The target is a bacterial antibiotic biosynthesis monooxygenase.

Target sequence: MSELTVIVQAKAKPGKEAALEKAWRAIIAPTYNEPGCLRYLLHRAVEDPALFISIERWASKEAIDQHMATPHIQSLLKQVPDLVAGVPQIQIFESLSEGRSEKGKI

Starting minibinder sequence: NIYDEILDELERMMRRYEGTSAYRVIKAFYNLVKEMKNEAEEEEEDEEEEEEVEVLEQFLLFLLLYLIRLAQ

Computed backbone of the complex, before any changes:
């Protein structure tokens, strides 16, 4: 079972930037309590206050499945049509890191 | 309607993936879509604006397509 990196990108609807940030921030602490969560790092684009990403590490695909089924994520998903322009983008990656340097880890 | 179409597909997926880790996430999405359907039925039935209907349909399709990819 390989660790996986997940990138989630969402753009807030006009006027919903603060609400999206608040809703997304609210799931961070519960996510840290999930045994399969290795990293969860929320970011906002420097030049676009409506554009957000999370950069995530998960212990396995099964951990990602469990995460998506949690009450905190289900609550967030219910808000997405009101907060997000279009649909979120979710992509899953394998790490291609070389060596053991801390600079090669997220 | 779009809710019933998505719920039917999610029911088929729940049977297909019973006993796997994917079952729990598929069931969670089923419950979410069912809740969204019930809320839509409780609102006054003025015709919704076409844009609002299209956004909701795109989100429901996004959820379904995401689950299909995850279950593979």
């Amino acid at each position: 079972m390989s660790e996986l990196t997940v990138i989630v990108q969402a753009k807030a609807k006009p006027g919903k930037e603060a609400a999206l940030e608040k809703a997304w921030r609210a799931i961070i602490a519960p996510t840290y309590n999930e045994p399969g969560c290795l990293r969860y790092l929320l970011h906002r684009a420097v030049e676009d206050p409506a554009l957000f990403i999370s950069i995530e590490r998960w212990a396995s695909k099964e951990a990602i499945d469990q995460h998506m089924a949690t009450p905190h994520i289900q609550s967030l998903l219910k808000q997405v049509p009101d907060l997000v322009a279009g649909v979120p983008q979710i992509q899953i990656f394998e790490s291609l890191s070389e060596g053991r340097s801390e600079k090669g880890k997220i | 309607n779009i809710y019933d179409e998505i719920l039917d597909e999610l029911e088929r997926m729940m049977r297909r993936y019973e006993g796997t880790s994917a079952y729990r996430v598929i069931k969670a999405f089923y419950n979410l879509v069912k809740e969204m359907k019930n809320e839509a039925e409780e609102e006054e039935e003025d015709e919704e604006e076409e844009e609002e209907v299209e956004v909701l349909e795109q989100f429901l399709l996004f959820l379904l397509l995401y689950l299909i990819r995850l279950a593979q």

All structures and effects on binding described here came from computational prediction, and none was measured in a laboratory.

## Design 1: A28E and F59V

With A28E in helix 2 and F59V in helix 3, the binder was predicted to bind worse than the starting design. E28 kept the alanine's contacts with target A69 and Q74. F59 had rested against target V80 and P81, whereas the smaller valine only grazed L77 and P81, and several contacts shifted elsewhere. Lost hydrophobic packing was a plausible cause, although the effects of the two substitutions could not be separated.

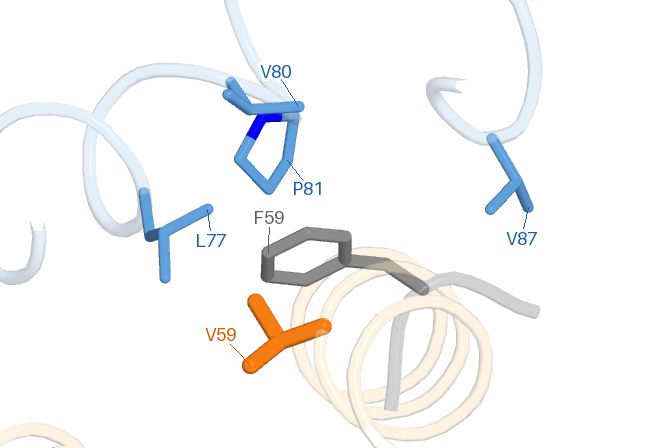
F59V near target L77, V80, P81 and V87, with the old side chain in gray, the new one in orange and target residues in blue. Dashes in these pictures mark polar contacts in a single prediction; the description keeps to bonds found in a majority of the models.

## Design 2: A28L

A28L alone underperformed the starting design in silico by a wide margin. The alanine had sat against target A69 and Q74, and with leucine there the binder could not be placed reliably. A branched side chain may have fitted poorly so close to the target. Size alone was an incomplete explanation, since glutamate had been accommodated at this position in design 1.

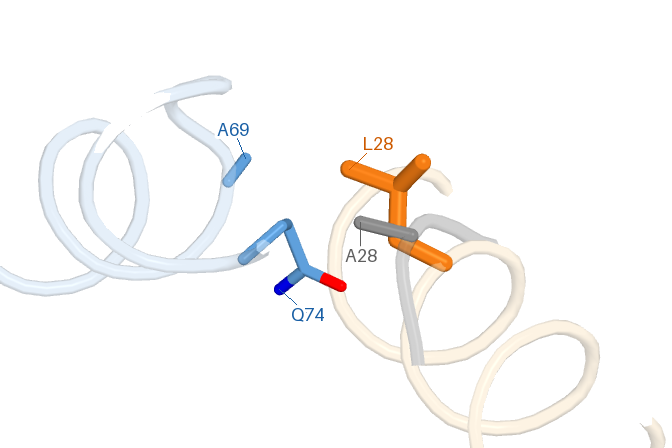
A28L beside target A69 and Q74.

## Design 3: F29R

The helix 2 substitution F29R was predicted to bind far more weakly than the starting design. The phenylalanine had lain against target M68 and L77, both hydrophobic, and the arginine variant yielded no dependable complex. Burying a charge on such a patch probably cost favorable interactions with water while offering little in return.

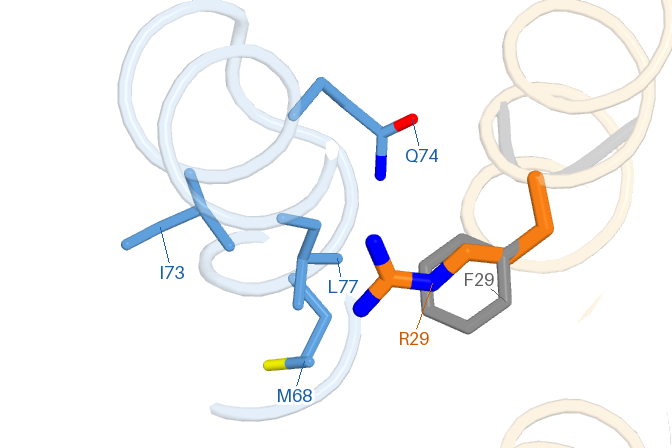
F29R laid onto the earlier design's pose, with target M68, I73, Q74 and L77.

## Design 4: F29N and F62R

Combining F29N with F62R greatly reduced predicted binding relative to the start. F29 had covered target M68 and L77, while F62, on helix 3, had covered target V87, P88 and I90. No trustworthy arrangement emerged for the variant. Placing polar groups on both nonpolar patches likely undermined the interface, though each substitution's share was unknown.

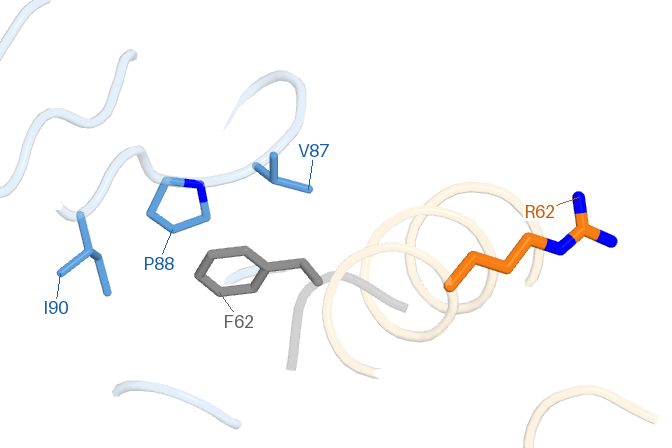
F62R superimposed on the earlier design's pose, near target V87, P88 and I90.

## Design 5: F59N and L70V

The helix 3 pair F59N and L70V was far inferior to the starting design by the score. F59 had met target V80 and P81, and L70 had touched target K61 and D65, with a backbone hydrogen bond to K61. The new complex was too uncertain to interpret. Trading an aromatic ring for a small polar amide was one likely cost, but shortening L70 may also have mattered.

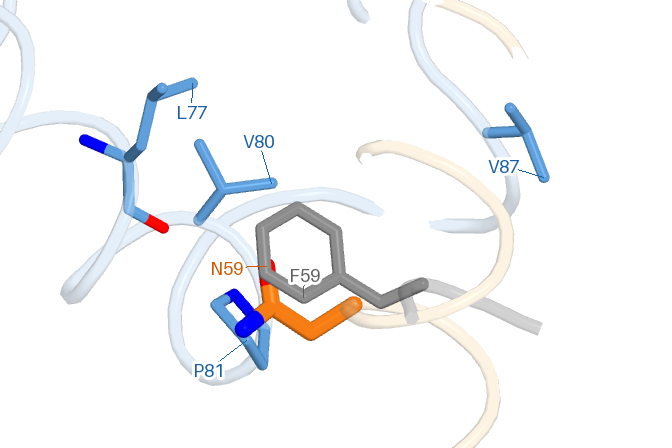
F59N with target L77, V80, P81 and V87.

## Design 6: V55H

V55H, in helix 3, was predicted to bind far more tightly than the starting design and became the current lead. Valine had hardly reached target P81. Histidine settled against target P81 and G86 and formed hydrogen bonds to K13 and to the backbone of V84 and G86. Its longer side chain, whose ring can both donate and accept hydrogen bonds, apparently suited a loop with available backbone groups.

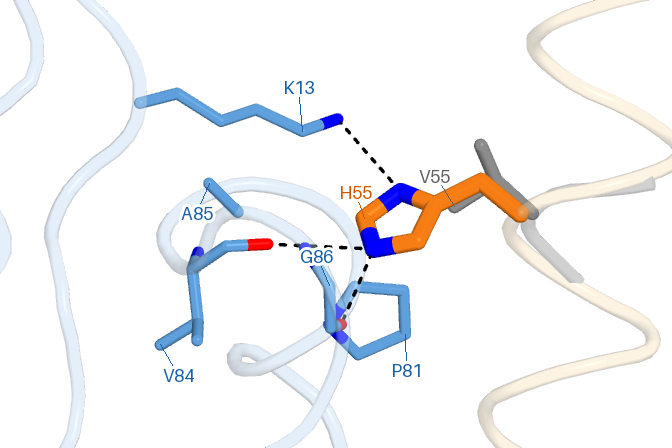
V55H among target K13, P81, V84, A85 and G86.

## Design 7: F59R

Adding F59R to the current lead, which now carried V55H, sharply reduced predicted binding. The ring that had contacted target V80 and P81 was gone, and the binder's position became uncertain. This substitution isolated position 59 and suggested that it needed a large nonpolar side chain, in keeping with the earlier valine and asparagine variants.

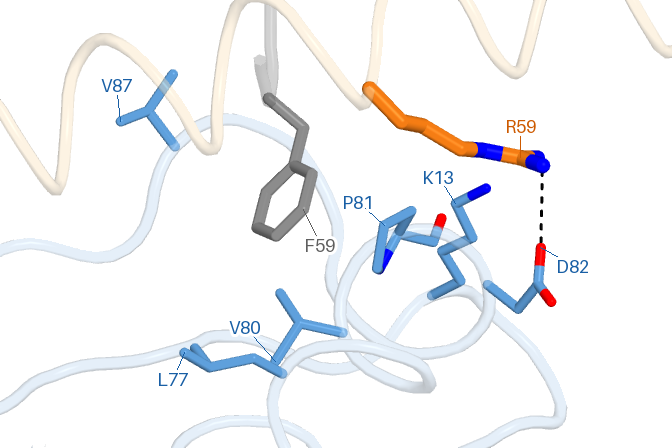
F59R near target K13, L77, V80, P81, D82 and V87.

## Design 8: H55N and F62R

A design carrying H55N and F62R heavily underperformed the current lead in silico. N55 still touched target G86 but lost P81 and all of the histidine's hydrogen bonds, so polarity alone did not seem sufficient there. R62 retained target V87 while giving up P88 and I90. Contacts made by binder V25, A28 and L63 also disappeared, although L56 gained target P81. Either substitution could have contributed to the decline.

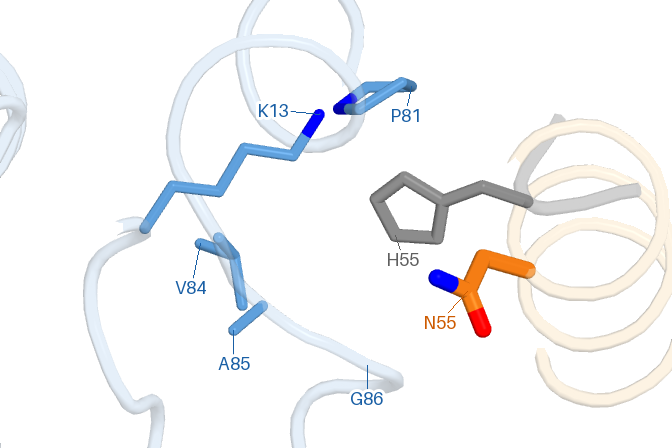
H55N alongside target K13, P81, V84, A85 and G86.

## Design 9: F62L and L70E

Together, F62L and L70E were predicted to bind much worse than the current lead. In that lead, F62 had spanned target V87, P88 and I90, and L70 had leaned on target D65. The variant gave no reliable structure from which to read new contacts. Leucine may have covered less surface than the ring, and glutamate may have been repelled by D65, but neither idea was tested alone.

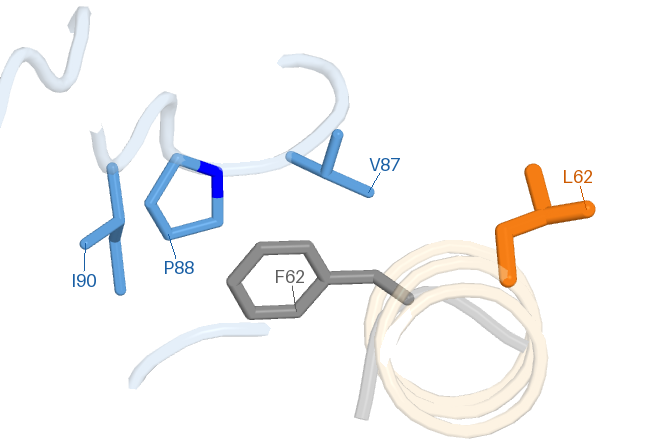
F62L overlaid on the earlier design's pose, with target V87, P88 and I90.

## Design 10: M36F

M36F, in helix 2, improved predicted binding and joined V55H in the current lead. Methionine had only brushed target K78 and P81, whereas phenylalanine made close contact with both. Binder L56 also gained target P81, and binder F59 extended its contacts to target L77 and P88. The broad, rigid ring probably filled space beside the proline and the hydrocarbon part of the lysine, helping its neighbors settle.

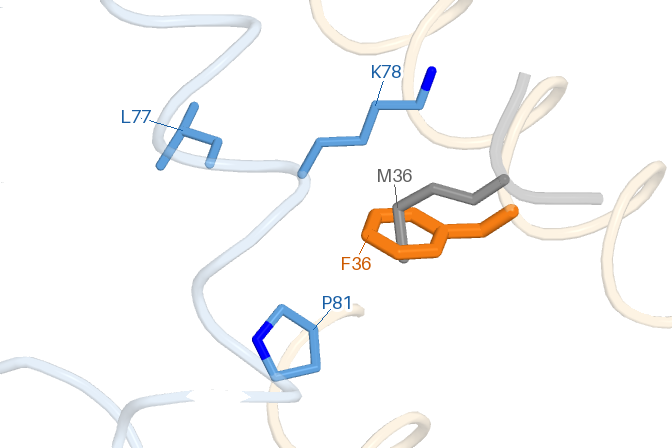
M36F next to target L77, K78 and P81.

## Design 11: F62R

On its own, F62R was inferior to the current lead by the score. Arginine kept target V87 and added a hydrogen bond to Q89, but lost P88 and I90. The salt bridge from binder E39 to target K78 and the hydrogen bond from binder H55 to target K13 also vanished, while L70 gained packing against target K61. The new interactions apparently did not repay those losses.

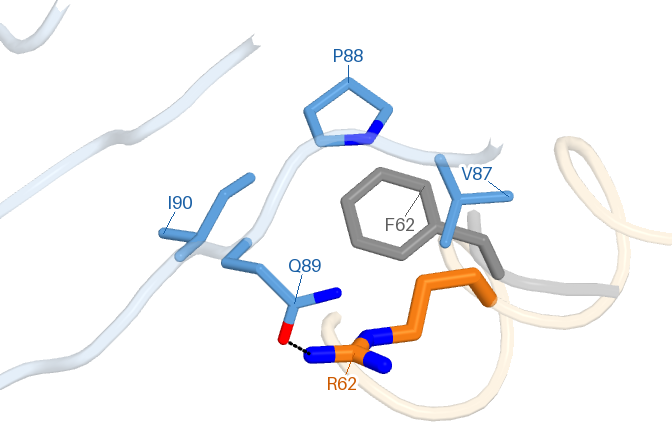
F62R with target V87, P88, Q89 and I90.

## Design 12: Q72R

Q72R, at the binder's C-terminus, left predicted binding essentially unchanged and was not carried forward. Glutamine and arginine alike made only marginal contact with target K61. This loop position probably remained mostly in solvent, where an added charge had little to act on.

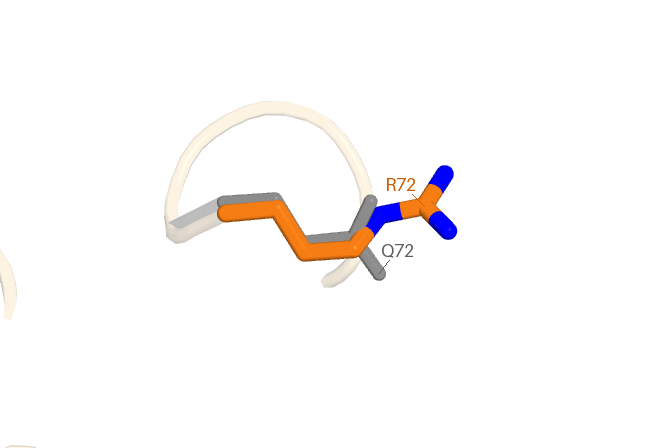
Q72R, with no target residue near enough to be drawn.

## Design 13: F62K

With F62K, the binder was predicted to bind more weakly than the current lead. Like arginine, lysine touched target V87 and hydrogen bonded to Q89 while losing P88 and I90. Binder H55 again lost its bond to target K13. The agreement between these two flexible, positive side chains suggested that this patch favored the broad nonpolar face of phenylalanine.

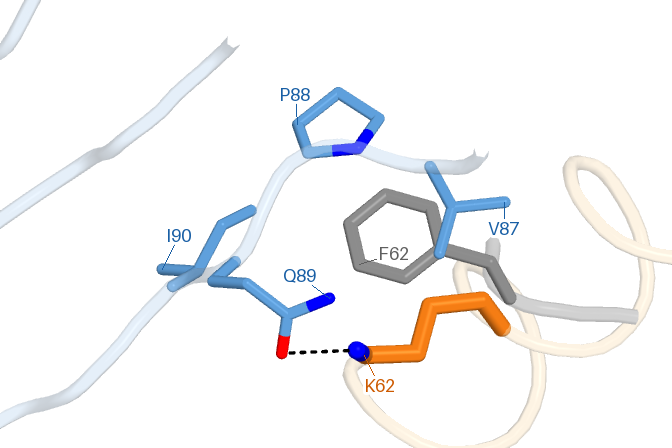
F62K beside target V87, P88, Q89 and I90.

## Design 14: F59R and R69K

Pairing F59R with R69K in helix 3 reduced predicted binding to far below that of the current lead. F59 had by then been contacting target L77, V80, P81 and P88, and R69 had donated a hydrogen bond to the backbone of target I90. The variant could not be positioned with confidence. F59R had been similarly damaging in design 7 and may have sufficed here, leaving the effect of R69K unresolved.

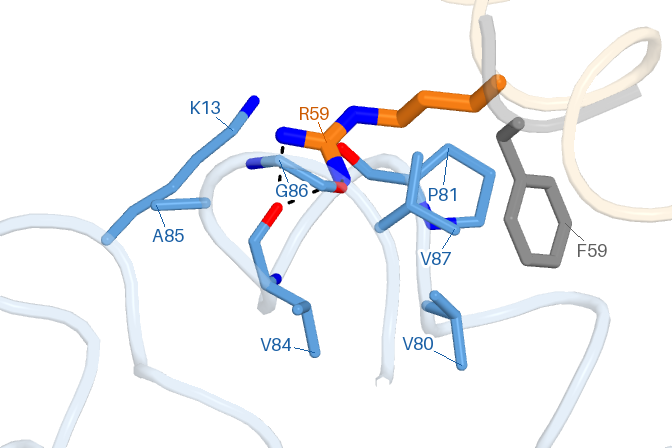
F59R among target K13, V80, P81, V84, A85, G86 and V87.

## Design 15: F36Y

The F36Y design underperformed the current lead in silico. Tyrosine formed a hydrogen bond to the backbone of target K78 but gave up the phenylalanine's packing against K78 and P81. Binder L32 also lost target L77, and binder E39 lost its salt bridge with K78. Satisfying the added hydroxyl may have drawn the ring out of place, so that the hydrogen bond cost more than it returned.

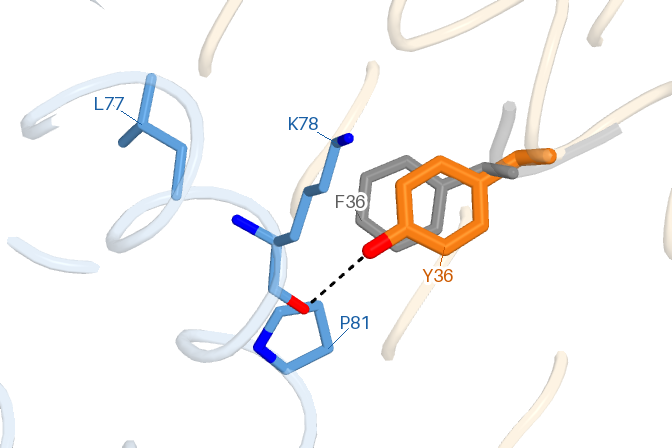
F36Y near target L77, K78 and P81.

## Design 16: A22L and V25A

The helix 2 substitutions A22L and V25A together outperformed the current lead in silico, and both were kept. A22 had scarcely reached target D65, whereas leucine lay against it. V25 had contacted target D65 and M68, and alanine retained only M68, while binder A28 lost target A69. Moving bulk about one turn along the helix may have improved the fit, but the contacts did not clearly explain the gain, and neither substitution was tried alone.

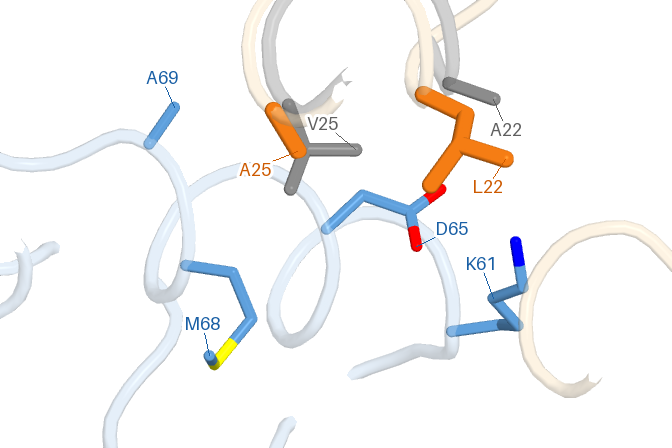
A22L and V25A with target K61, D65, M68 and A69.

## What the predictions favored

The best design overall was design 16, which carried A22L, V25A, M36F and V55H. It was predicted to bind far better than the starting design, and its interface was modelled with confidence.

Final sequence: NIYDEILDELERMMRRYEGTSLYRAIKAFYNLVKEFKNEAEEEEEDEEEEEEVEHLEQFLLFLLLYLIRLAQ

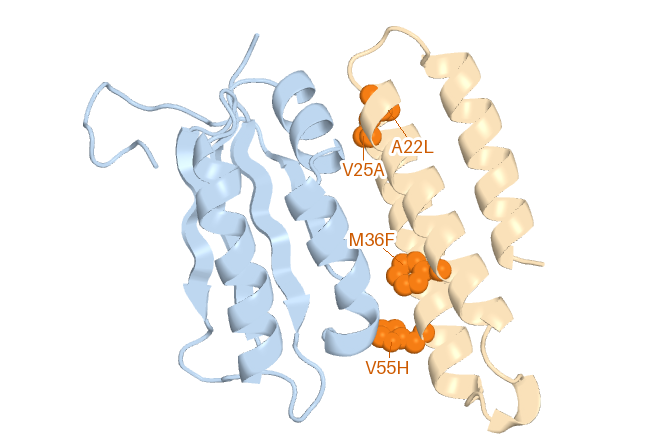
The whole final complex, with the target in pale blue, the binder in pale orange and side chains that differ from the start as orange spheres.

The predictions favored a hydrophobic face built from binder helices 2 and 3. Phenylalanine was preferred at position 29 against target M68 and L77, at 36 against K78 and P81, at 59 against L77, V80, P81 and P88, and at 62 against V87, P88 and I90. Binder L32, L56, L63 and Y66 completed this surface, although they were never varied.

Among polar interactions, the strongest evidence supported histidine at binder position 55, where it reached target K13 and the backbone of V84 and G86 while also adding packing. The final model included further links from binder S21 to target D65, E35 to K78, R69 to the I90 backbone and the L70 backbone to K61, but their individual value was not established. Early in helix 2, the favored arrangement was leucine at 22 paired with alanine at 25, with alanine retained at 28.

The predictions argued against charged side chains at binder positions 29, 59 and 62, leucine at 28 and tyrosine at 36. They favored new hydrogen bonds that came with added packing, and disfavored those gained at the expense of an aromatic ring's existing contacts.